The target is a putative bacterial nucleotidyltransferase: MATETAIPGLSAELTSQLREELAKHPAISKAILFGSRAKGNFRPNSDIDLCLIAPELSFNEYLQVADAIDEILFPYSVDLILAHQVENPDVMEHIERVGVVVFQRLPNAG

The starting design is a 73-residue minibinder: PSLAELLKDLEGLKNRKGALVARYQDADAKLRAAGPEDTELRALLEKIMEDASKKIMEVMVQRIEVNRQIAAQ

In silico complex, binder last:
Amino acid sequence: MATETAIPGLSAELTSQLREELAKHPAISKAILFGSRAKGNFRPNSDIDLCLIAPELSFNEYLQVADAIDEILFPYSVDLILAHQVENPDVMEHIERVGVVVFQRLPNAG
Amino acid sequence: PSLAELLKDLEGLKNRKGALVARYQDADAKLRAAGPEDTELRALLEKIMEDASKKIMEVMVQRIEVNRQIAAQ
């Protein structure tokens, strides 16, 4: 059933609510957890670092998603970035190295 | 940098993000109110929005880096 990894330190319920919010936005194909939670060396109050693979997501929709995720995961702090708008190669290399997929939309096979 | 300096940096980044989001949303509202024939105004507002969105992403990356430095303390 769940092919996606739970977010370390979050309950299954919160992880499910996060996935439900992401699923509402068809332009989001994938969300990748990175940072200390993906590496497993996080503290209880560590940020939740998420990267969206969503090249067609409008920036207005990104802001709406960010606000919704902040409300769902309060009091956790969430850093949400758009992969196609991040130009920092160190961040993108880190995501490639340690990133863990926590949401993936299954495409309809053609 | 000290932990106190890093925490001050996070507060500054929070304030900067808020200002940039407000700038993006103000330009967007003005773009929606502009007529389709106001091509120069519409192009300027779109540029303001593009610049603000890029800066918001830069702030988010800076926040990630500051939090990484705090964790290394």

Two binder helices meet the site. The first rests Val21 and Tyr24 on a helical patch formed by the target's Phe59 and Leu63, with Asp28 hydrogen-bonded to the target's Asn60. The second runs from that patch across the target's strand residues Asp79 and Ile81 to its loop residues Phe34 and Asp47. All structures and binding effects here are a model's predictions, not measurements. Each variant edits the binder and is compared with the incumbent, the best design so far.

Would tyrosine 24 to tryptophan be worth keeping? No, predicted binding declines sharply. The larger ring still touches the target's Phe59 and Leu63 and adds Asn60, but the binder's Asp28, Val61 and Ile64 each lose a contact. The extra bulk may disturb how the helices sit.

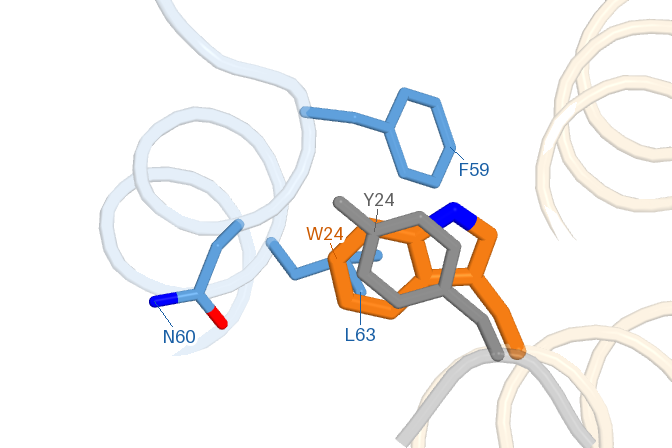
Tyrosine 24 to tryptophan beside the target's Phe59, Asn60 and Leu63, with the old side chain gray, the new orange and target residues blue. Here and below, any dashes link polar atoms that lie close in one sampled model; some don't hold up in repeat predictions, and the text doesn't count them.

Tighter or looser binding after arginine 32 to serine? Neither, by prediction, so the incumbent stays. This first-helix arginine only grazes the target's Asn60 and serine makes no lasting contact, so there seems little to lose.

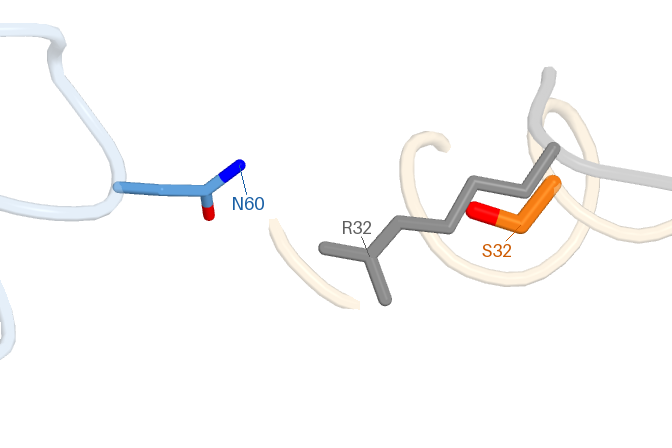
Arginine 32 to serine near the target's Asn60.

What is the expected effect of tyrosine 24 to methionine, aspartate 28 to threonine and methionine 60 to tyrosine? Much weaker binding is expected. The model cannot place this variant reliably. It removes the ring lying on the target's Phe59 and Leu63, changes the partner of Asn60 and puts a bulky ring by Asp79, and any of these could be responsible.

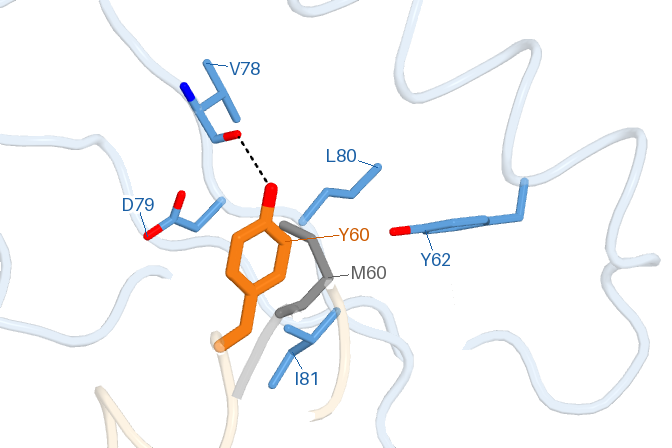
Methionine 60 to tyrosine among the target's Tyr62 and Val78 through Ile81.

Is it worth adopting tyrosine 24 to isoleucine, serine 53 to histidine and valine 61 to isoleucine? No, computed binding falls steeply. The binder shifts, with His53 reaching the target's Leu63 and Ile61 its Ile81 and Gln85. However, Ile24 has no stable partner, and the binder's Val21, Asp28 and Ile56 lose their contacts, suggesting a loosened grip on the helical patch.

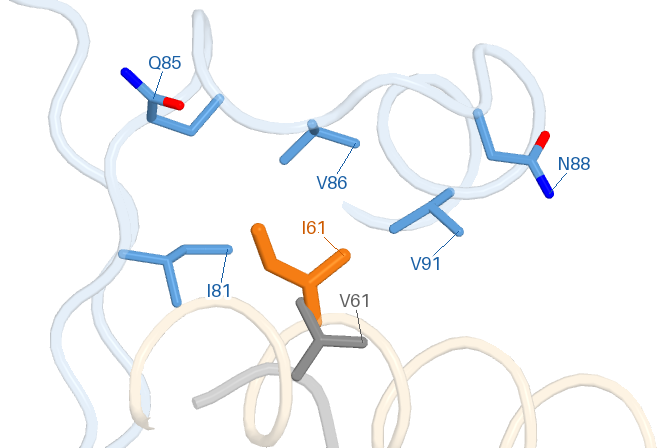
Valine 61 to isoleucine with the target's Ile81, Gln85, Val86, Asn88 and Val91.

Does isoleucine 64 to asparagine tighten or loosen binding? It loosens it greatly in the prediction, and no dependable pose emerges. In the second helix, Ile64 lies against the target's Phe34, Asp79 and Ile81. A small polar amide probably covers this largely nonpolar surface poorly.

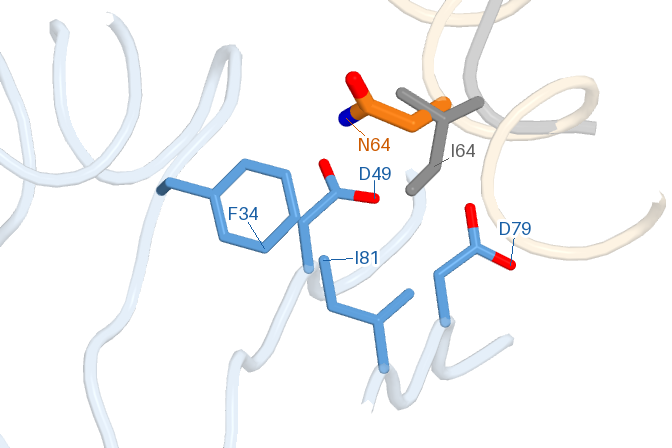
Isoleucine 64 to asparagine with the target's Phe34, Asp49, Asp79 and Ile81.

What should we expect from arginine 32 to glutamate, isoleucine 56 to phenylalanine and asparagine 67 to aspartate? Binding is expected to diminish. Glu32 stays off the target, while Phe56 keeps the target's Phe59 and adds Tyr62. Position 67 trades a hydrogen bond to the target's Asp47 for a negative charge near both Asp47 and Asp79, making repulsion a plausible cause.

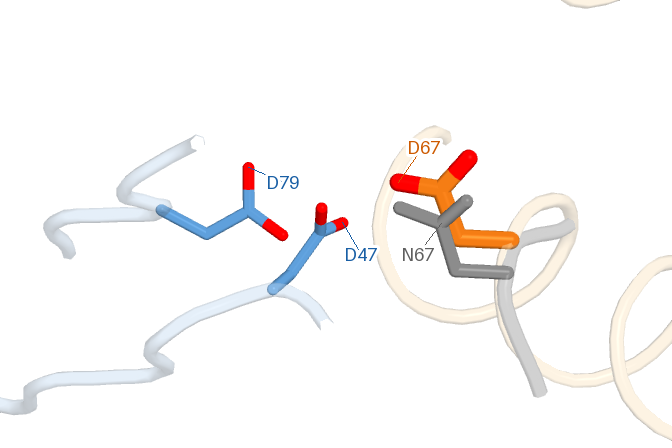
Asparagine 67 to aspartate near the target's Asp47 and Asp79.

Would isoleucine 64 to arginine be worth adopting? No, modelled binding drops sharply, and the binder's placement becomes uncertain. Although target aspartates are nearby, a long, charged side chain seems a poor replacement against the target's Phe34 and Ile81.

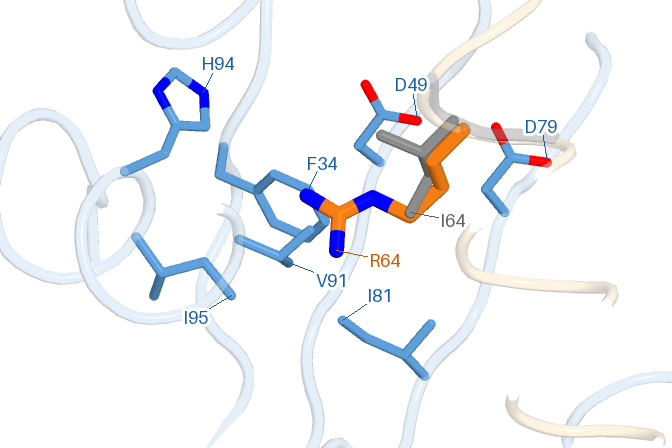
Isoleucine 64 to arginine, laid onto the earlier pose, among target residues including Phe34, Asp79 and Ile81.

Tighter or looser after valine 21 to isoleucine, serine 53 to alanine and asparagine 67 to aspartate? Far looser, the model predicts. Ile21 and Ala53 preserve the contacts with the target's Leu63 and Phe59, respectively. The new aspartate again faces the target's Asp47 and Asp79, which strengthens the case for repulsion without isolating it.

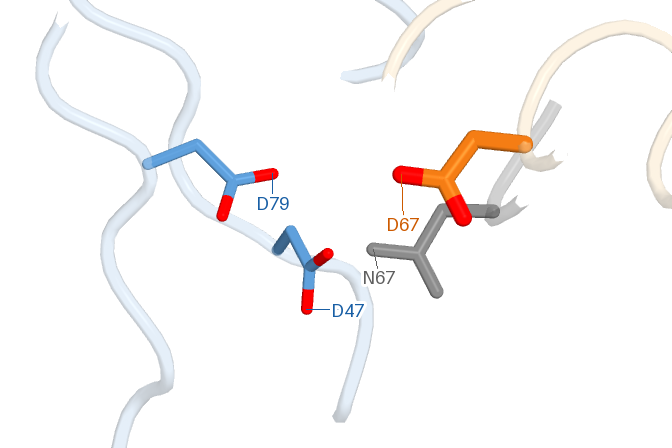
Asparagine 67 to aspartate beside the target's Asp47 and Asp79.

In short, what do tyrosine 24 to arginine, glutamine 25 to arginine and valine 61 to alanine do? They are expected to diminish binding severely, and no trustworthy pose results. The first two put charges by the target's nonpolar Leu63, while the third shortens a side chain that met its Val86 and Asn88. Their separate effects are unknown.

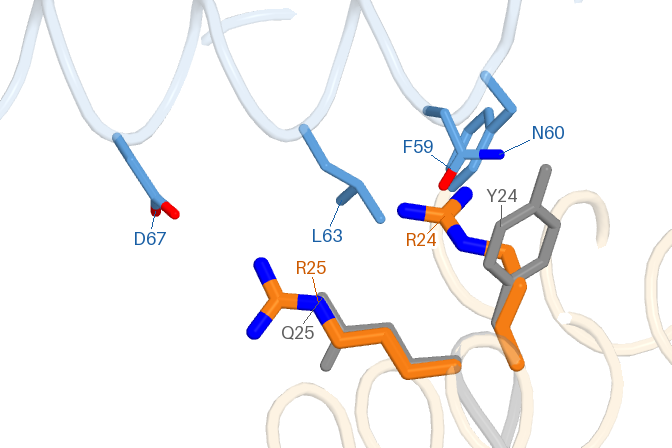
Tyrosine 24 and glutamine 25 to arginine, laid onto the earlier pose, with the target's Phe59, Asn60, Leu63 and Asp67.

Are aspartate 28 to tyrosine, methionine 60 to valine and isoleucine 64 to leucine worth keeping? Not especially; predicted binding barely changes. Tyr28 leans on the target's Asn60 in place of a hydrogen bond, and Val60 trades the target's Asp79 for Ile81. Leu64 keeps the target's Phe34 and Asp79 but exchanges Ile81 for Asp49. Positions 60 and 64 stay nonpolar, which may explain the tolerance.

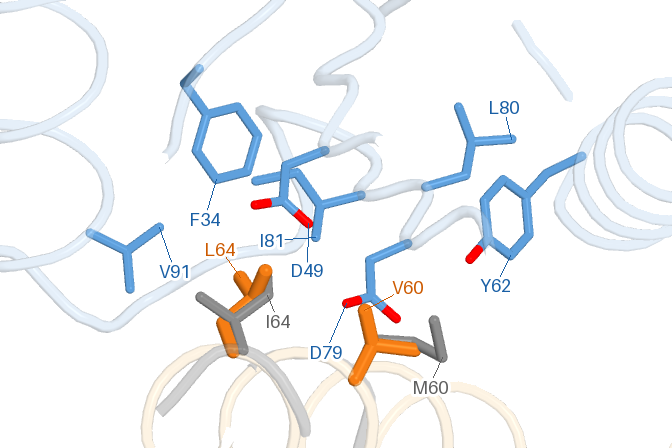
Isoleucine 64 to leucine and methionine 60 to valine, with target residues including Phe34, Asp79 and Ile81.

Is binding tighter or looser with methionine 60 to leucine? Tighter, by prediction, and this variant becomes the incumbent. Methionine touches the target's Asp79, whereas leucine covers Ile81 too, and the binder's Arg63 gains a salt bridge to the target's Asp47. The branched side chain probably fits the strand more snugly, outweighing lost contacts such as the hydrogen bond from the binder's Asp28.

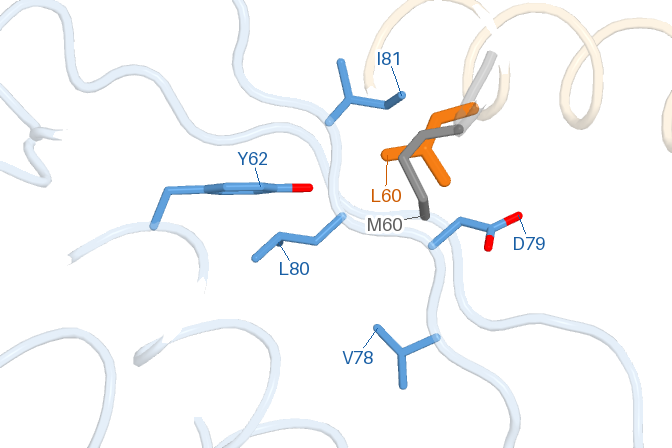
Methionine 60 to leucine among the target's Tyr62 and Val78 through Ile81.

What is expected of tyrosine 24 to phenylalanine, arginine 63 to methionine and isoleucine 64 to arginine? A large predicted loss of binding, with no reliable placement. Methionine cannot form Arg63's salt bridges to the target's Asp47 and Asp79. Arg64 was already very costly alone, so little can be concluded about removing the hydroxyl at position 24.

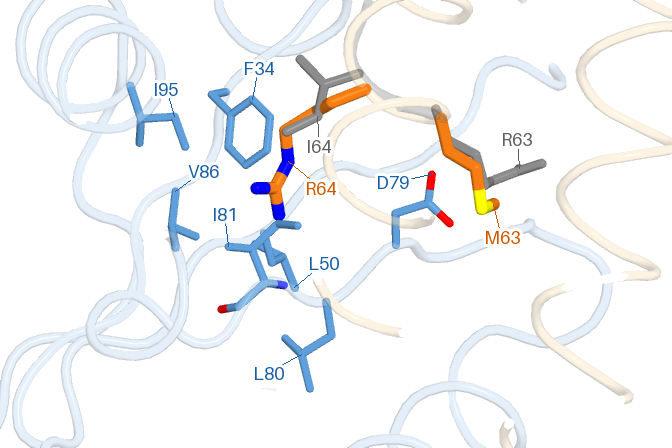
Isoleucine 64 to arginine and arginine 63 to methionine, laid onto the earlier pose, with target residues including Phe34, Asp79 and Ile81.

Would serine 53 to alanine, asparagine 67 to lysine and alanine 71 to glutamate be worth adopting? Yes, predicted binding improves, and all three pass into the new incumbent. Ala53 stays on the target's Phe59. Lys67 replaces a hydrogen bond to the target's Asp47 with salt bridges to Asp47, Asp49 and Asp79. Where Ala71 only brushed the target's Asn41, Glu71 hydrogen-bonds to the backbone of Ser36 and pairs with Lys39. Complementary charge is a likely explanation, though no edit can be credited alone.

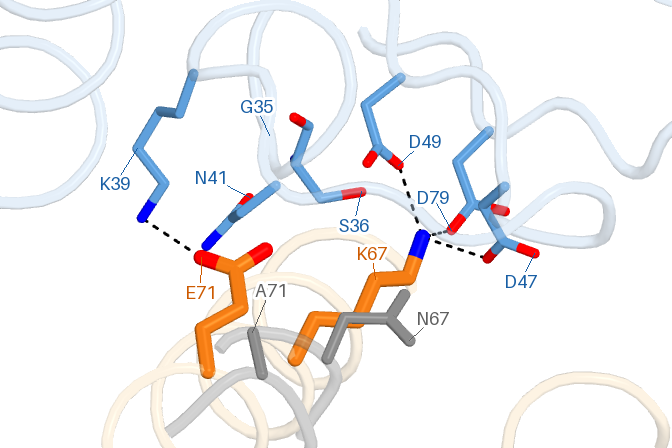
Asparagine 67 to lysine and alanine 71 to glutamate, with target residues including Ser36, Lys39, Asp47, Asp49 and Asp79.

Tighter or looser after tyrosine 24 to tryptophan, glutamate 46 to glutamine and valine 61 to glycine? Looser, in the model. Trp24 keeps tyrosine's partners, and position 46 stays clear of the target. Glycine gives up the contact with the target's Val86 and may weaken the helix, while the binder's Met57 slips off the target's Phe59.

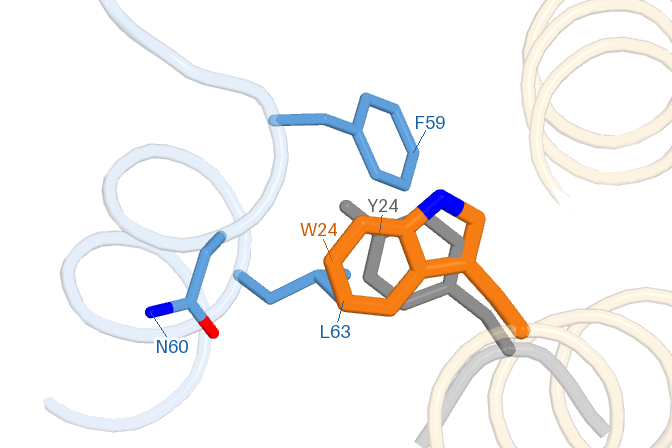
Tyrosine 24 to tryptophan with the target's Phe59, Asn60 and Leu63.

What is the likely effect of lysine 54 to isoleucine, isoleucine 64 to glycine and lysine 67 to arginine? Binding is expected to weaken greatly. The binder moves, and Ile54 settles against the target's Glu87. Gly64 abandons the target's Phe34, Ile81 and Val91, while Arg67 keeps salt bridges to Asp47 and Asp79 but misses Asp49. The gap left at position 64 is a likely contributor.

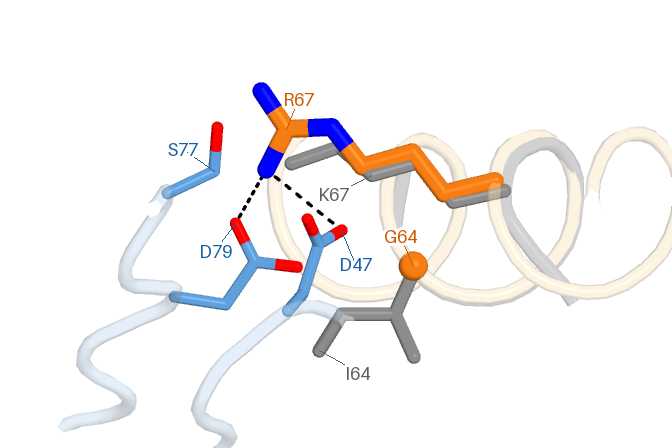
Lysine 67 to arginine and isoleucine 64 to glycine, with the old binder laid onto the new pose, near the target's Asp47, Ser77 and Asp79.

Is isoleucine 64 to histidine worth keeping? Not especially; computed binding is much the same. Histidine loses the target's Ile81 and Val91 but stays on Phe34, and the binder's Val61 picks up Val91. A compact ring may suit Phe34 where asparagine and arginine did not, although those were tested in earlier incumbents.

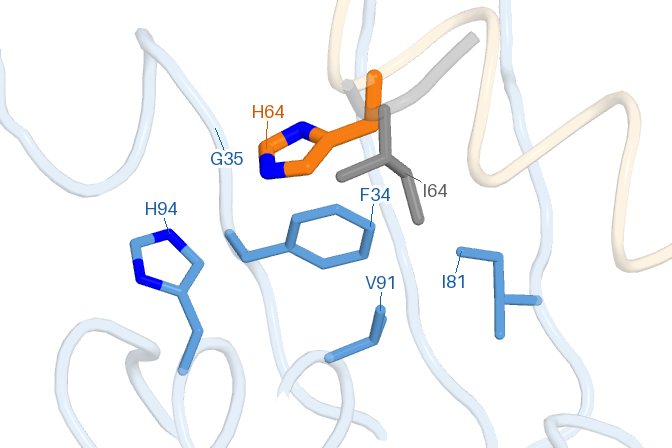
Isoleucine 64 to histidine with the target's Phe34, Gly35, Ile81, Val91 and His94.

Do tyrosine 24 to tryptophan, valine 61 to glycine and glutamate 65 to methionine tighten or loosen binding? Neither, as predicted, and the incumbent holds. Trp24 retains tyrosine's contacts and Gly61 again loses the target's Val86. Where Glu65 only skimmed the target's Val91, Met65 rests on it and on Asp90. That may offset the other two edits, which fared worse alongside Gln46.

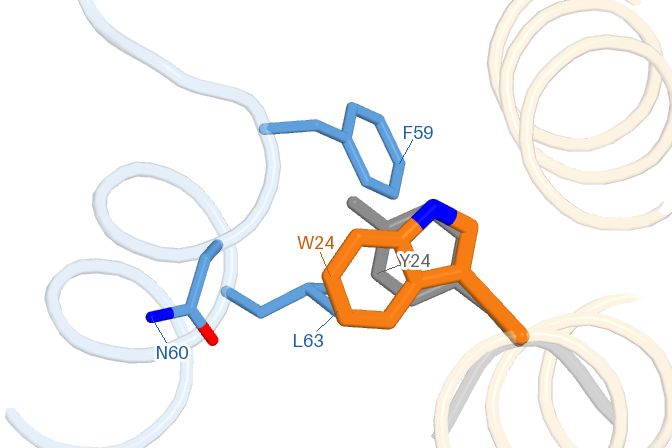
Tyrosine 24 to tryptophan against the target's Phe59, Asn60 and Leu63.

Briefly, what should lysine 17 to glutamate, aspartate 28 to serine and methionine 49 to leucine do? They are expected to diminish binding. Positions 28 and 49 have little hold on the target's Asn60 before or after. Lys17 merely grazes the target's Val78, but Glu17 brings negative charge near its Asp79, again suggesting repulsion.

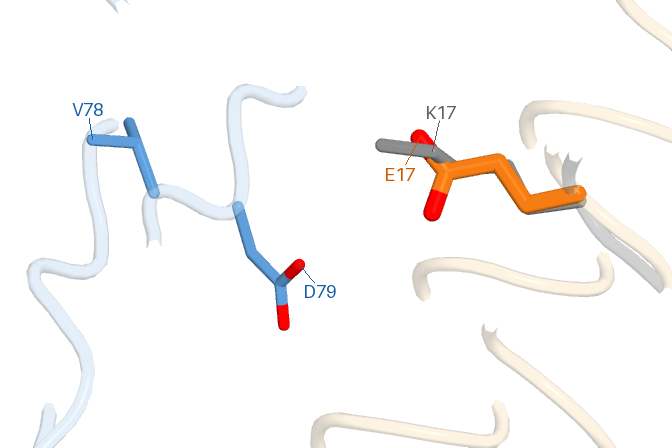
Lysine 17 to glutamate near the target's Val78 and Asp79.

Would lysine 17 to isoleucine, arginine 32 to alanine and arginine 63 to tyrosine be worth adopting? No, predicted binding declines steeply. Neither Ile17 nor Ala32 engages the target. Tyr63 touches the target's Asp79 but forfeits the salt bridges to it and Asp47, and the binder's Ile64 and Glu71 lose contacts too. Removing positive charge beside the aspartates probably matters most.

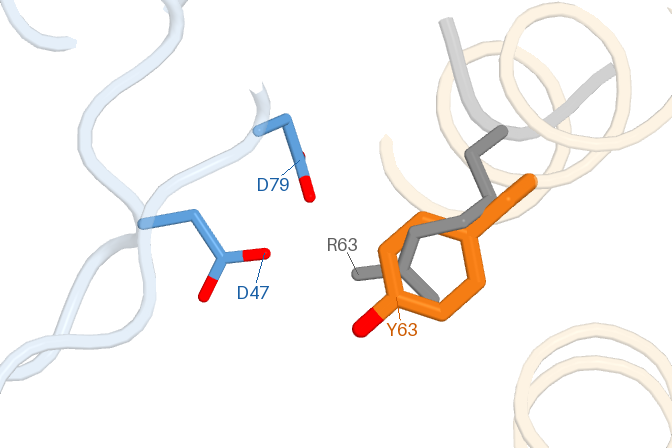
Arginine 63 to tyrosine beside the target's Asp47 and Asp79.

The best design overall carries serine 53 to alanine, methionine 60 to leucine, asparagine 67 to lysine and alanine 71 to glutamate. It has a confidently modelled interface and is predicted to bind far better than the start: PSLAELLKDLEGLKNRKGALVARYQDADAKLRAAGPEDTELRALLEKIMEDAAKKIMEVLVQRIEVKRQIEAQ

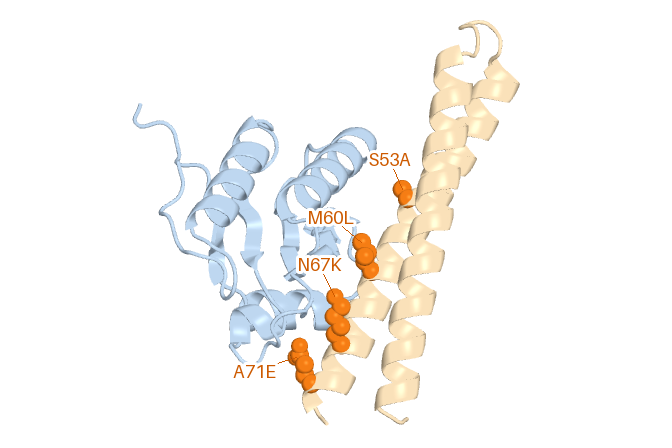
The whole final complex, target pale blue and binder pale orange, with side chains that differ from the start as orange spheres.

For this target, the predictions favor nonpolar packing flanked by matched charges. The binder's Val21, Tyr24, Ala53, Ile56 and Met57 cover the target's helical patch around Phe59 and Leu63. Tyrosine is the safest choice at 24, since no variant replacing it comes out ahead. Leucine is favored at 60, against the target's Asp79 and Ile81, with Val61 on the target's Val86. Position 64 needs a medium-sized side chain on the target's Phe34: isoleucine serves, and histidine or leucine appears tolerable.

The predictions also favor positive binder residues, Arg63 and Lys67, facing the target's cluster of Asp47, Asp49 and Asp79, and Glu71 by the target's Ser36 and Lys39. They argue against asparagine, arginine or glycine at 64, against losing the charge at 63, and against acidic residues at 17 or 67, though the evidence on glycine and on these charges comes from combined edits.